Researcher: The binder covers a patch of strands, loops and helical edges, rich in aromatic and charged side chains, on an MmcQ/YjbR family DNA-binding protein from a Flavobacteriales bacterium.

The target is: MDAQTAREMALDMPGTAEKEHFGRPSYSVKKKIYMTLWLDDHRAVMKLTPDQQRALHEGHPEAFAAVPNKWGQHGWTNVFMGHCDERLFRYAMDLAWRNVAPKWILPTREAPPRVS

The starting minibinder, 64 residues long, is: SDEEEDIEGELMMAFMYAEQQAKKILNKSGKPVTKKNVKELMKIILAMIGPETKKYIEEELKDD

Structure prediction before any mutation:
Amino acid sequence: MDAQTAREMALDMPGTAEKEHFGRPSYSVKKKIYMTLWLDDHRAVMKLTPDQQRALHEGHPEAFAAVPNKWGQHGWTNVFMGHCDERLFRYAMDLAWRNVAPKWILPTREAPPRVS
Amino acid sequence: SDEEEDIEGELMMAFMYAEQQAKKILNKSGKPVTKKNVKELMKIILAMIGPETKKYIEEELKDD
């Protein structure tokens, strides 16, 4: 998973704003951060629920691990971009976005995929 | 609450940045990277970022 693709994925999510905190990109909906990029470590940090964090870590232990502080106990999760392909990264990021997005935005993302 | 969730992510980034910088400083100076040494430097780094950030993070670091 590369940084440009991760940025493009985030900016494609409805309501997402990009800002910088301490030189690191952050992605938020209505000022609620759901993902940050720590590119010097080739990783992202995503706001997942503890259940989502556990499920992703159990399925993909090389790609997902709780951040080692109290934020990790609340579901904030390291995503190691060298061990996470684009489909898995998008899946996790979509969960994180849904965790912070206001409910009125959610139907705009659920446009059904069509064969076309 | 809505505003507190905005603060949560920003405080997490400030904490992790300060921790990363504290560890870099200790390694460069040849001092041990211990929890105590890291926490002392983090307090200085967080004060440079902003007093409100320092206050919230210091309460977080007081975990018994």

How are its variants judged?

Modeller: Every structure and every change in binding comes from a computed assessment of the interface, and none is measured. Each mutation is made in the binder and compared with the incumbent, the best design so far.

Researcher: What does M12W do, in the first helix?

Modeller: M12 rests against target V45, W71 and W76. The variant ranks far worse. No reliable placement of the binder emerges, so I can only infer that tryptophan is too bulky for this space.

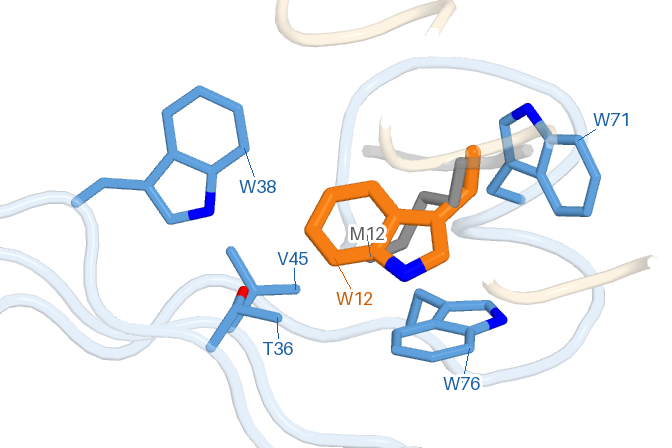
M12W near target V45, W71 and W76, with the old side chain gray, the new one orange and target residues blue. In every panel, a dashed line is a polar contact in that particular model; the discussion ignores those that don't recur across predictions.

Researcher: And E60S, in the second helix?

Modeller: E60 lies against target K70 and W71, forming a salt bridge with the lysine. Predicted affinity is essentially unchanged. Serine hardly reaches either residue, but binder L61 now meets W71, perhaps compensating.

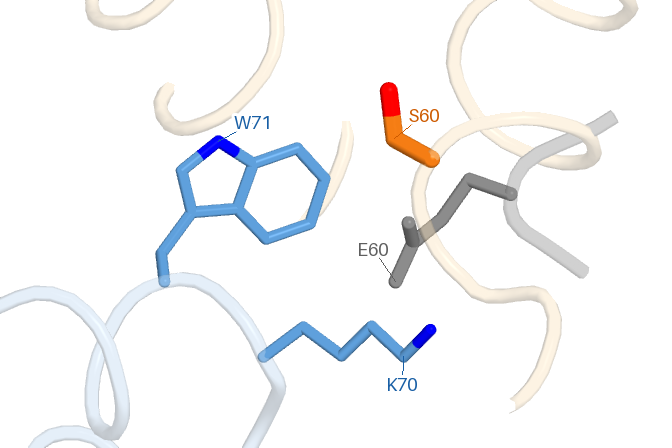
E60S beside target K70 and W71.

Researcher: What about D6I?

Modeller: D6 contacts target K32. The mutation is predicted to stabilize the complex, and this variant becomes the incumbent. Isoleucine touches both target K31 and K32, plausibly suiting the hydrocarbon stems of these lysines. Among other shifts, binder D2 gains a salt bridge to K32.

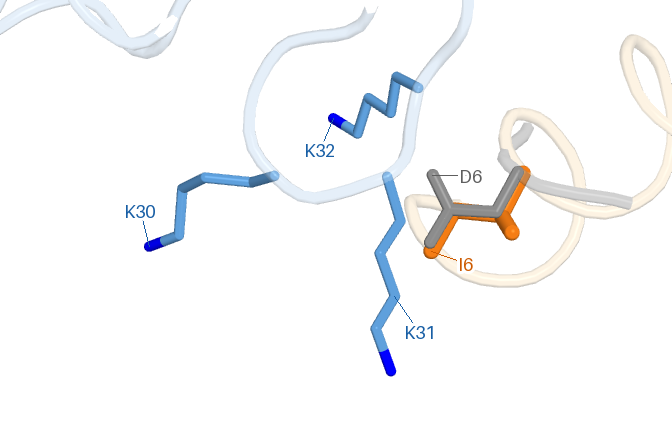
D6I with target K30, K31 and K32.

Researcher: How does M13Q compare?

Modeller: M13 sits among target H21, F22, T36 and W38. Predicted affinity decreases. Glutamine hydrogen-bonds to T36 but loses W38, suggesting that a polar amide is a poor substitute in these largely aromatic surroundings.

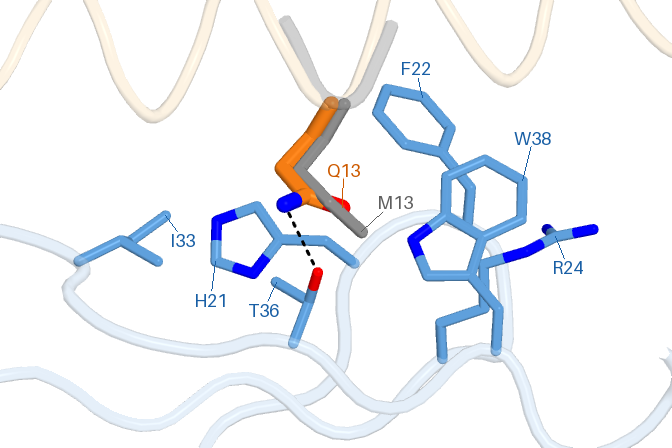
M13Q among target H21, F22, T36 and W38.

Researcher: What happens with I49K?

Modeller: I49, in the second helix, leans on target F22. The variant ranks level with the incumbent. Lysine keeps that contact, presumably through its carbon chain.

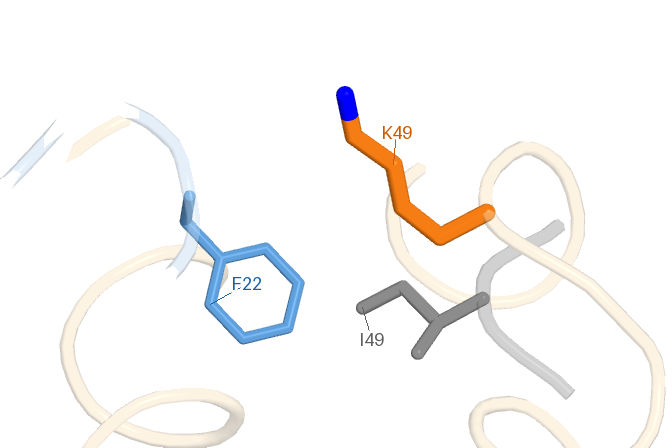
I49K next to target F22.

Researcher: And Q20D, in the first helix?

Modeller: Q20 hydrogen-bonds to target R24, D40 and D41 and touches W38. The ranking hardly moves. Aspartate forms a salt bridge with R24 but sits near the negative D41, so attraction and repulsion may cancel.

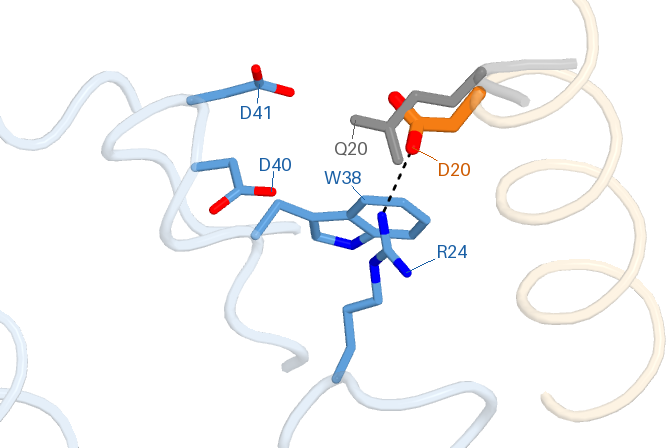
Q20D with target R24, W38, D40 and D41.

Researcher: What does E8Y do?

Modeller: E8 forms a salt bridge with target K47, and both contacts and hydrogen-bonds to W71 and W76. The variant is inferior by the score. Tyrosine retains W71 and bonds to target H74, which apparently cannot repay the loss of K47 and W76.

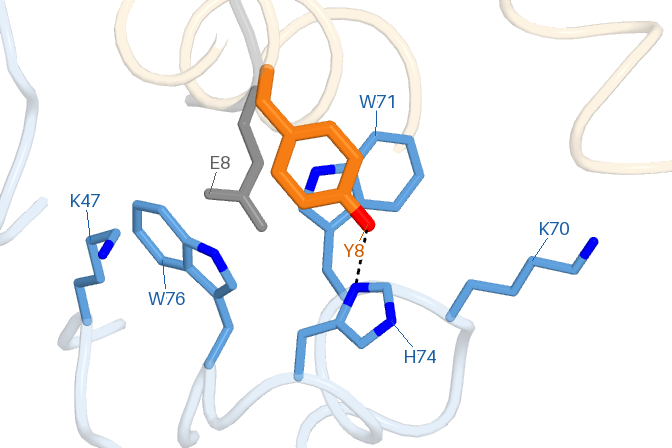
E8Y among target K47, W71, H74 and W76.

Researcher: How does E60A fare?

Modeller: E60 still pairs with target K70 and touches W71. Predicted affinity increases greatly, making D6I+E60A the incumbent. The backbone of A60 hydrogen-bonds to target K31, while binder E10 gains target H21 and binder Y56 gains target F22. These new partners suggest that the binder sits differently. Removing glutamate cannot be the whole reason, since serine brings no gain; alanine's stronger preference for helices may contribute, though the serine variant also lacks D6I.

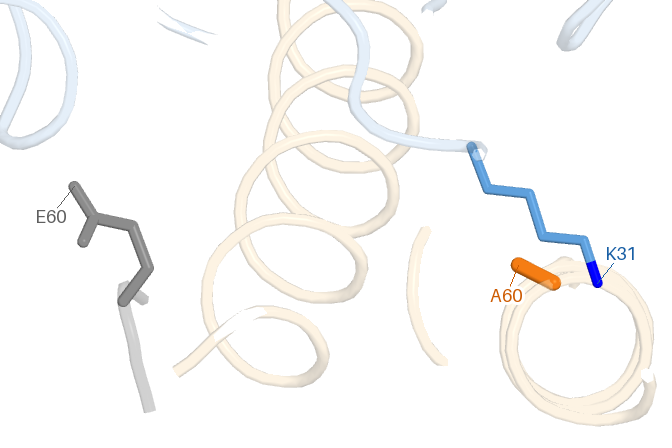
E60A near target K31, with the old binder laid onto the new pose.

Researcher: What about M13L?

Modeller: In this incumbent, M13 touches target H21, T36 and W38. Leucine ranks worse. It has the same partners, so the contacts do not explain the drop. Taken with glutamine, it suggests a need for a chain that is both nonpolar and unbranched.

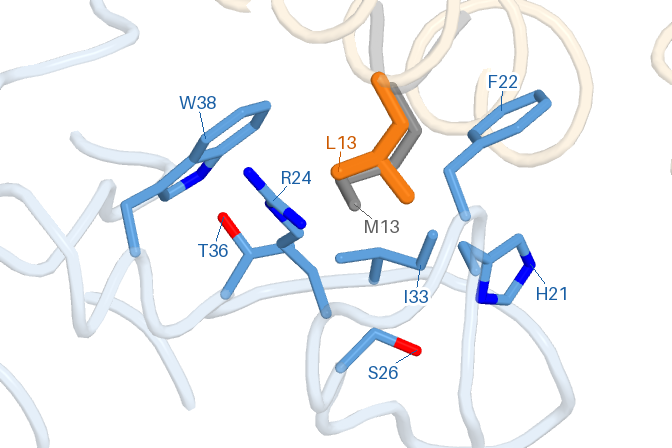
M13L surrounded by target H21, F22, T36 and W38.

Researcher: And M16L, a helical turn along?

Modeller: M16 lies against target W38. Predicted affinity holds steady. Leucine keeps W38 and adds target V45, so either hydrophobic shape seems to serve. The incumbent retains methionine.

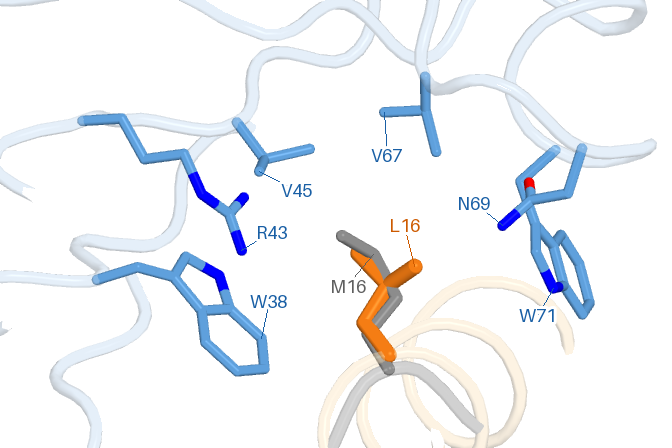
M16L near target W38, V45 and V67.

Researcher: How does Q20K rank?

Modeller: Q20 still bonds to target R24, D40 and D41, beside W38. The mutation is predicted to destabilize the complex severely. Lysine forms salt bridges with both aspartates but presses against the positive R24. Binder K24 also loses its bridge to target D40, and binder Y17 and Y56 lose target R24 and F22, respectively. Since aspartate is tolerated, the likely trouble is a long, positive side chain crowding the arginine.

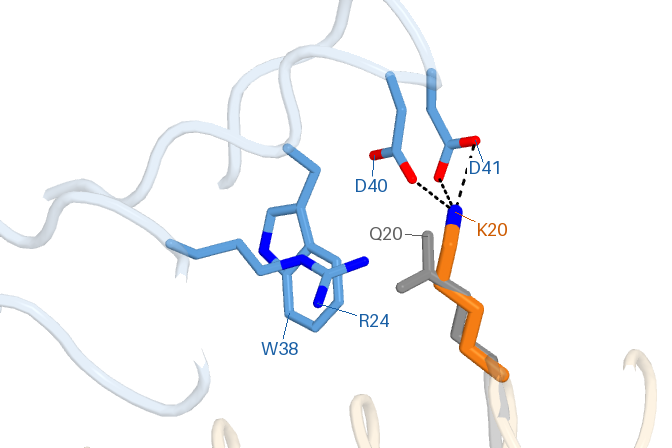
Q20K among target R24, W38, D40 and D41.

Researcher: What happens with E10I?

Modeller: E10 contacts target H21 and hydrogen-bonds to it. The variant is superior by the score, so the incumbent becomes D6I+E10I+E60A. Isoleucine only grazes target H21, F22 and I33, while binder M13 trades target W38 for F22, R24 and S26. The benefit may come from that repacking, or from removing a charge that is costly to shield from water.

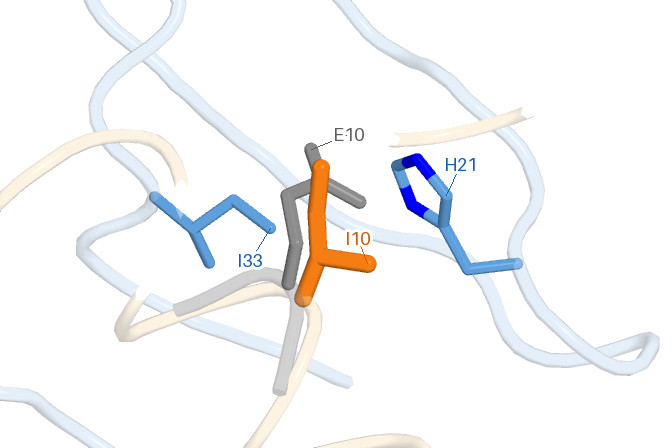
E10I beside target H21 and I33.

Researcher: And D2G, near the binder's amino terminus?

Modeller: D2 has a salt bridge to target K32. The two designs rank about equally. Glycine all but loses the contact, which may be dispensable because binder E5 also pairs with that lysine.

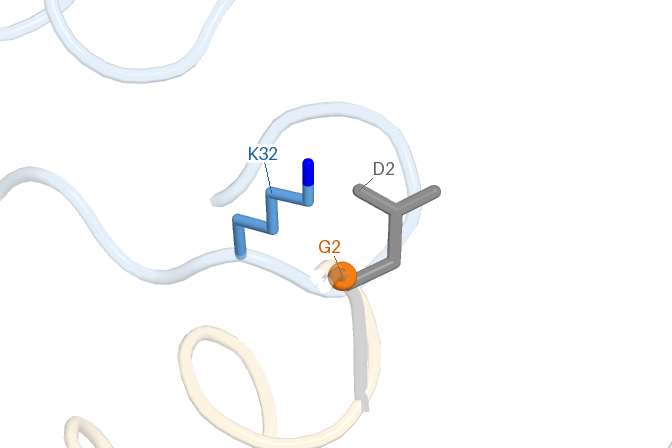
D2G near target K32.

Researcher: What about E5D?

Modeller: E5 lies along target K32, pairing with its charge. Predicted stability stays much the same. Aspartate preserves both the packing and the salt bridge, so the shorter reach appears sufficient.

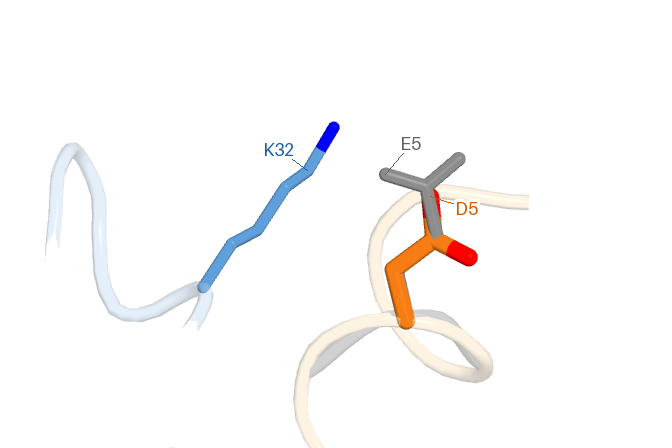
E5D alongside target K32.

Researcher: How does Y56N compare?

Modeller: Y56, in the second helix, covers target H21 and F22 and hydrogen-bonds to the F22 backbone. The score shows no clear difference. Asparagine gives up F22 but touches and bonds to H21, possibly an even exchange.

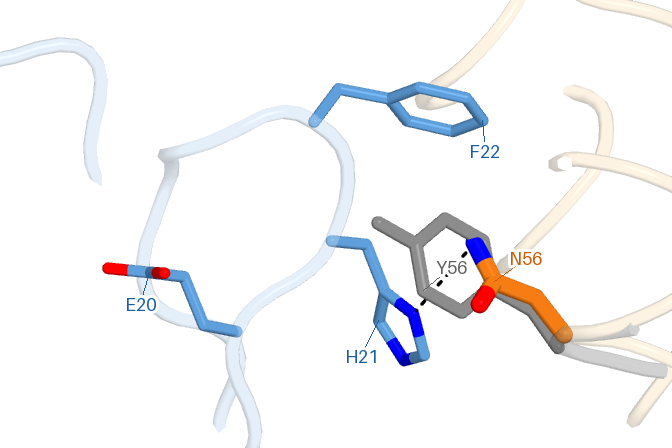
Y56N with target E20, H21 and F22.

Researcher: What does G9I do?

Modeller: G9, in the first helix, makes only faint contact with target I33 and W76. Predicted affinity decreases. Isoleucine packs against both, but binder E5 and I6 lose their packing on target K32, and I6 also loses K31. The added bulk may lever this end of the helix away.

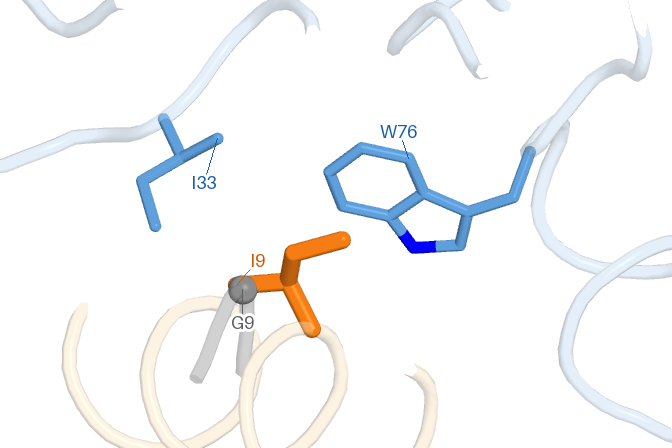
G9I beside target I33 and W76.

Researcher: And Y17A?

Modeller: Y17 contacts target F22, R24 and W38. The variant roughly ties with the incumbent. Alanine still reaches F22 and W38, suggesting that the ring adds little overall.

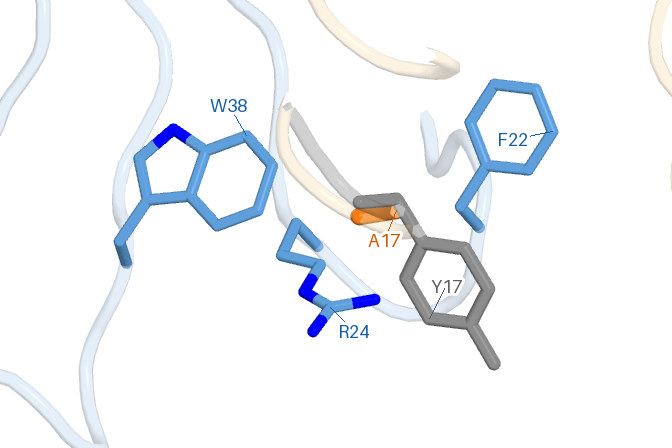
Y17A among target F22, R24 and W38.

Researcher: How does E52K fare?

Modeller: E52, in the second helix, rests on target F22. Predicted affinity is about the same. Lysine rests there too, so the contact probably depends little on charge.

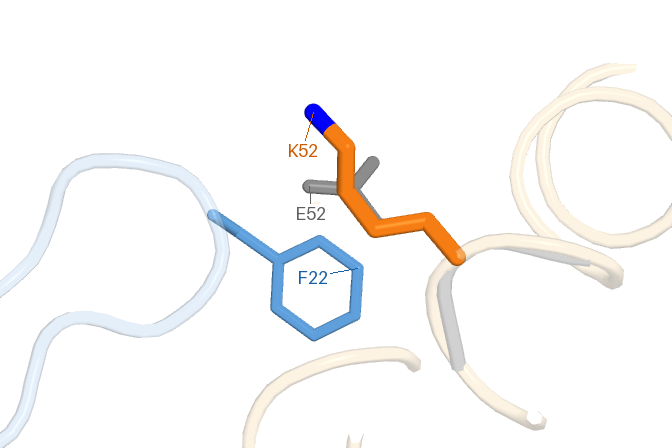
E52K next to target F22.

Researcher: Which design is best overall?

Modeller: D6I+E10I+E60A, which ranks far better than the start and has a confidently predicted interface.

Its sequence is: SDEEEIIEGILMMAFMYAEQQAKKILNKSGKPVTKKNVKELMKIILAMIGPETKKYIEEALKDD

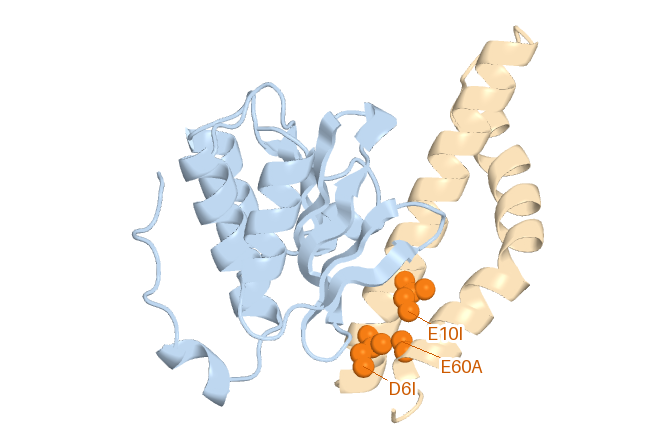
The whole final complex, with the target pale blue, the binder pale orange and the side chains from D6I+E10I+E60A as orange spheres.

Researcher: So what does this target want from a binder?

Modeller: The predictions favor a first helix that lays flexible, nonpolar side chains across the target's aromatic surface: M12 against target V45, W71 and W76, M13 beside target H21, F22 and T36, and methionine or leucine at 16 on target W38. They also favor glutamate at 8 for target K47 and W76, isoleucine at 6 along target K31 and K32, isoleucine at 10, and alanine at 60 in the second helix. Glutamine or aspartate suits position 20.

They disfavor tryptophan at 12, isoleucine's bulk at 9, glutamine or leucine at 13, tyrosine at 8, and lysine at 20 beside target R24. Binder positions 2, 5, 17, 49, 52 and 56 each tolerate the one substitution tried, so their predicted contacts appear less demanding.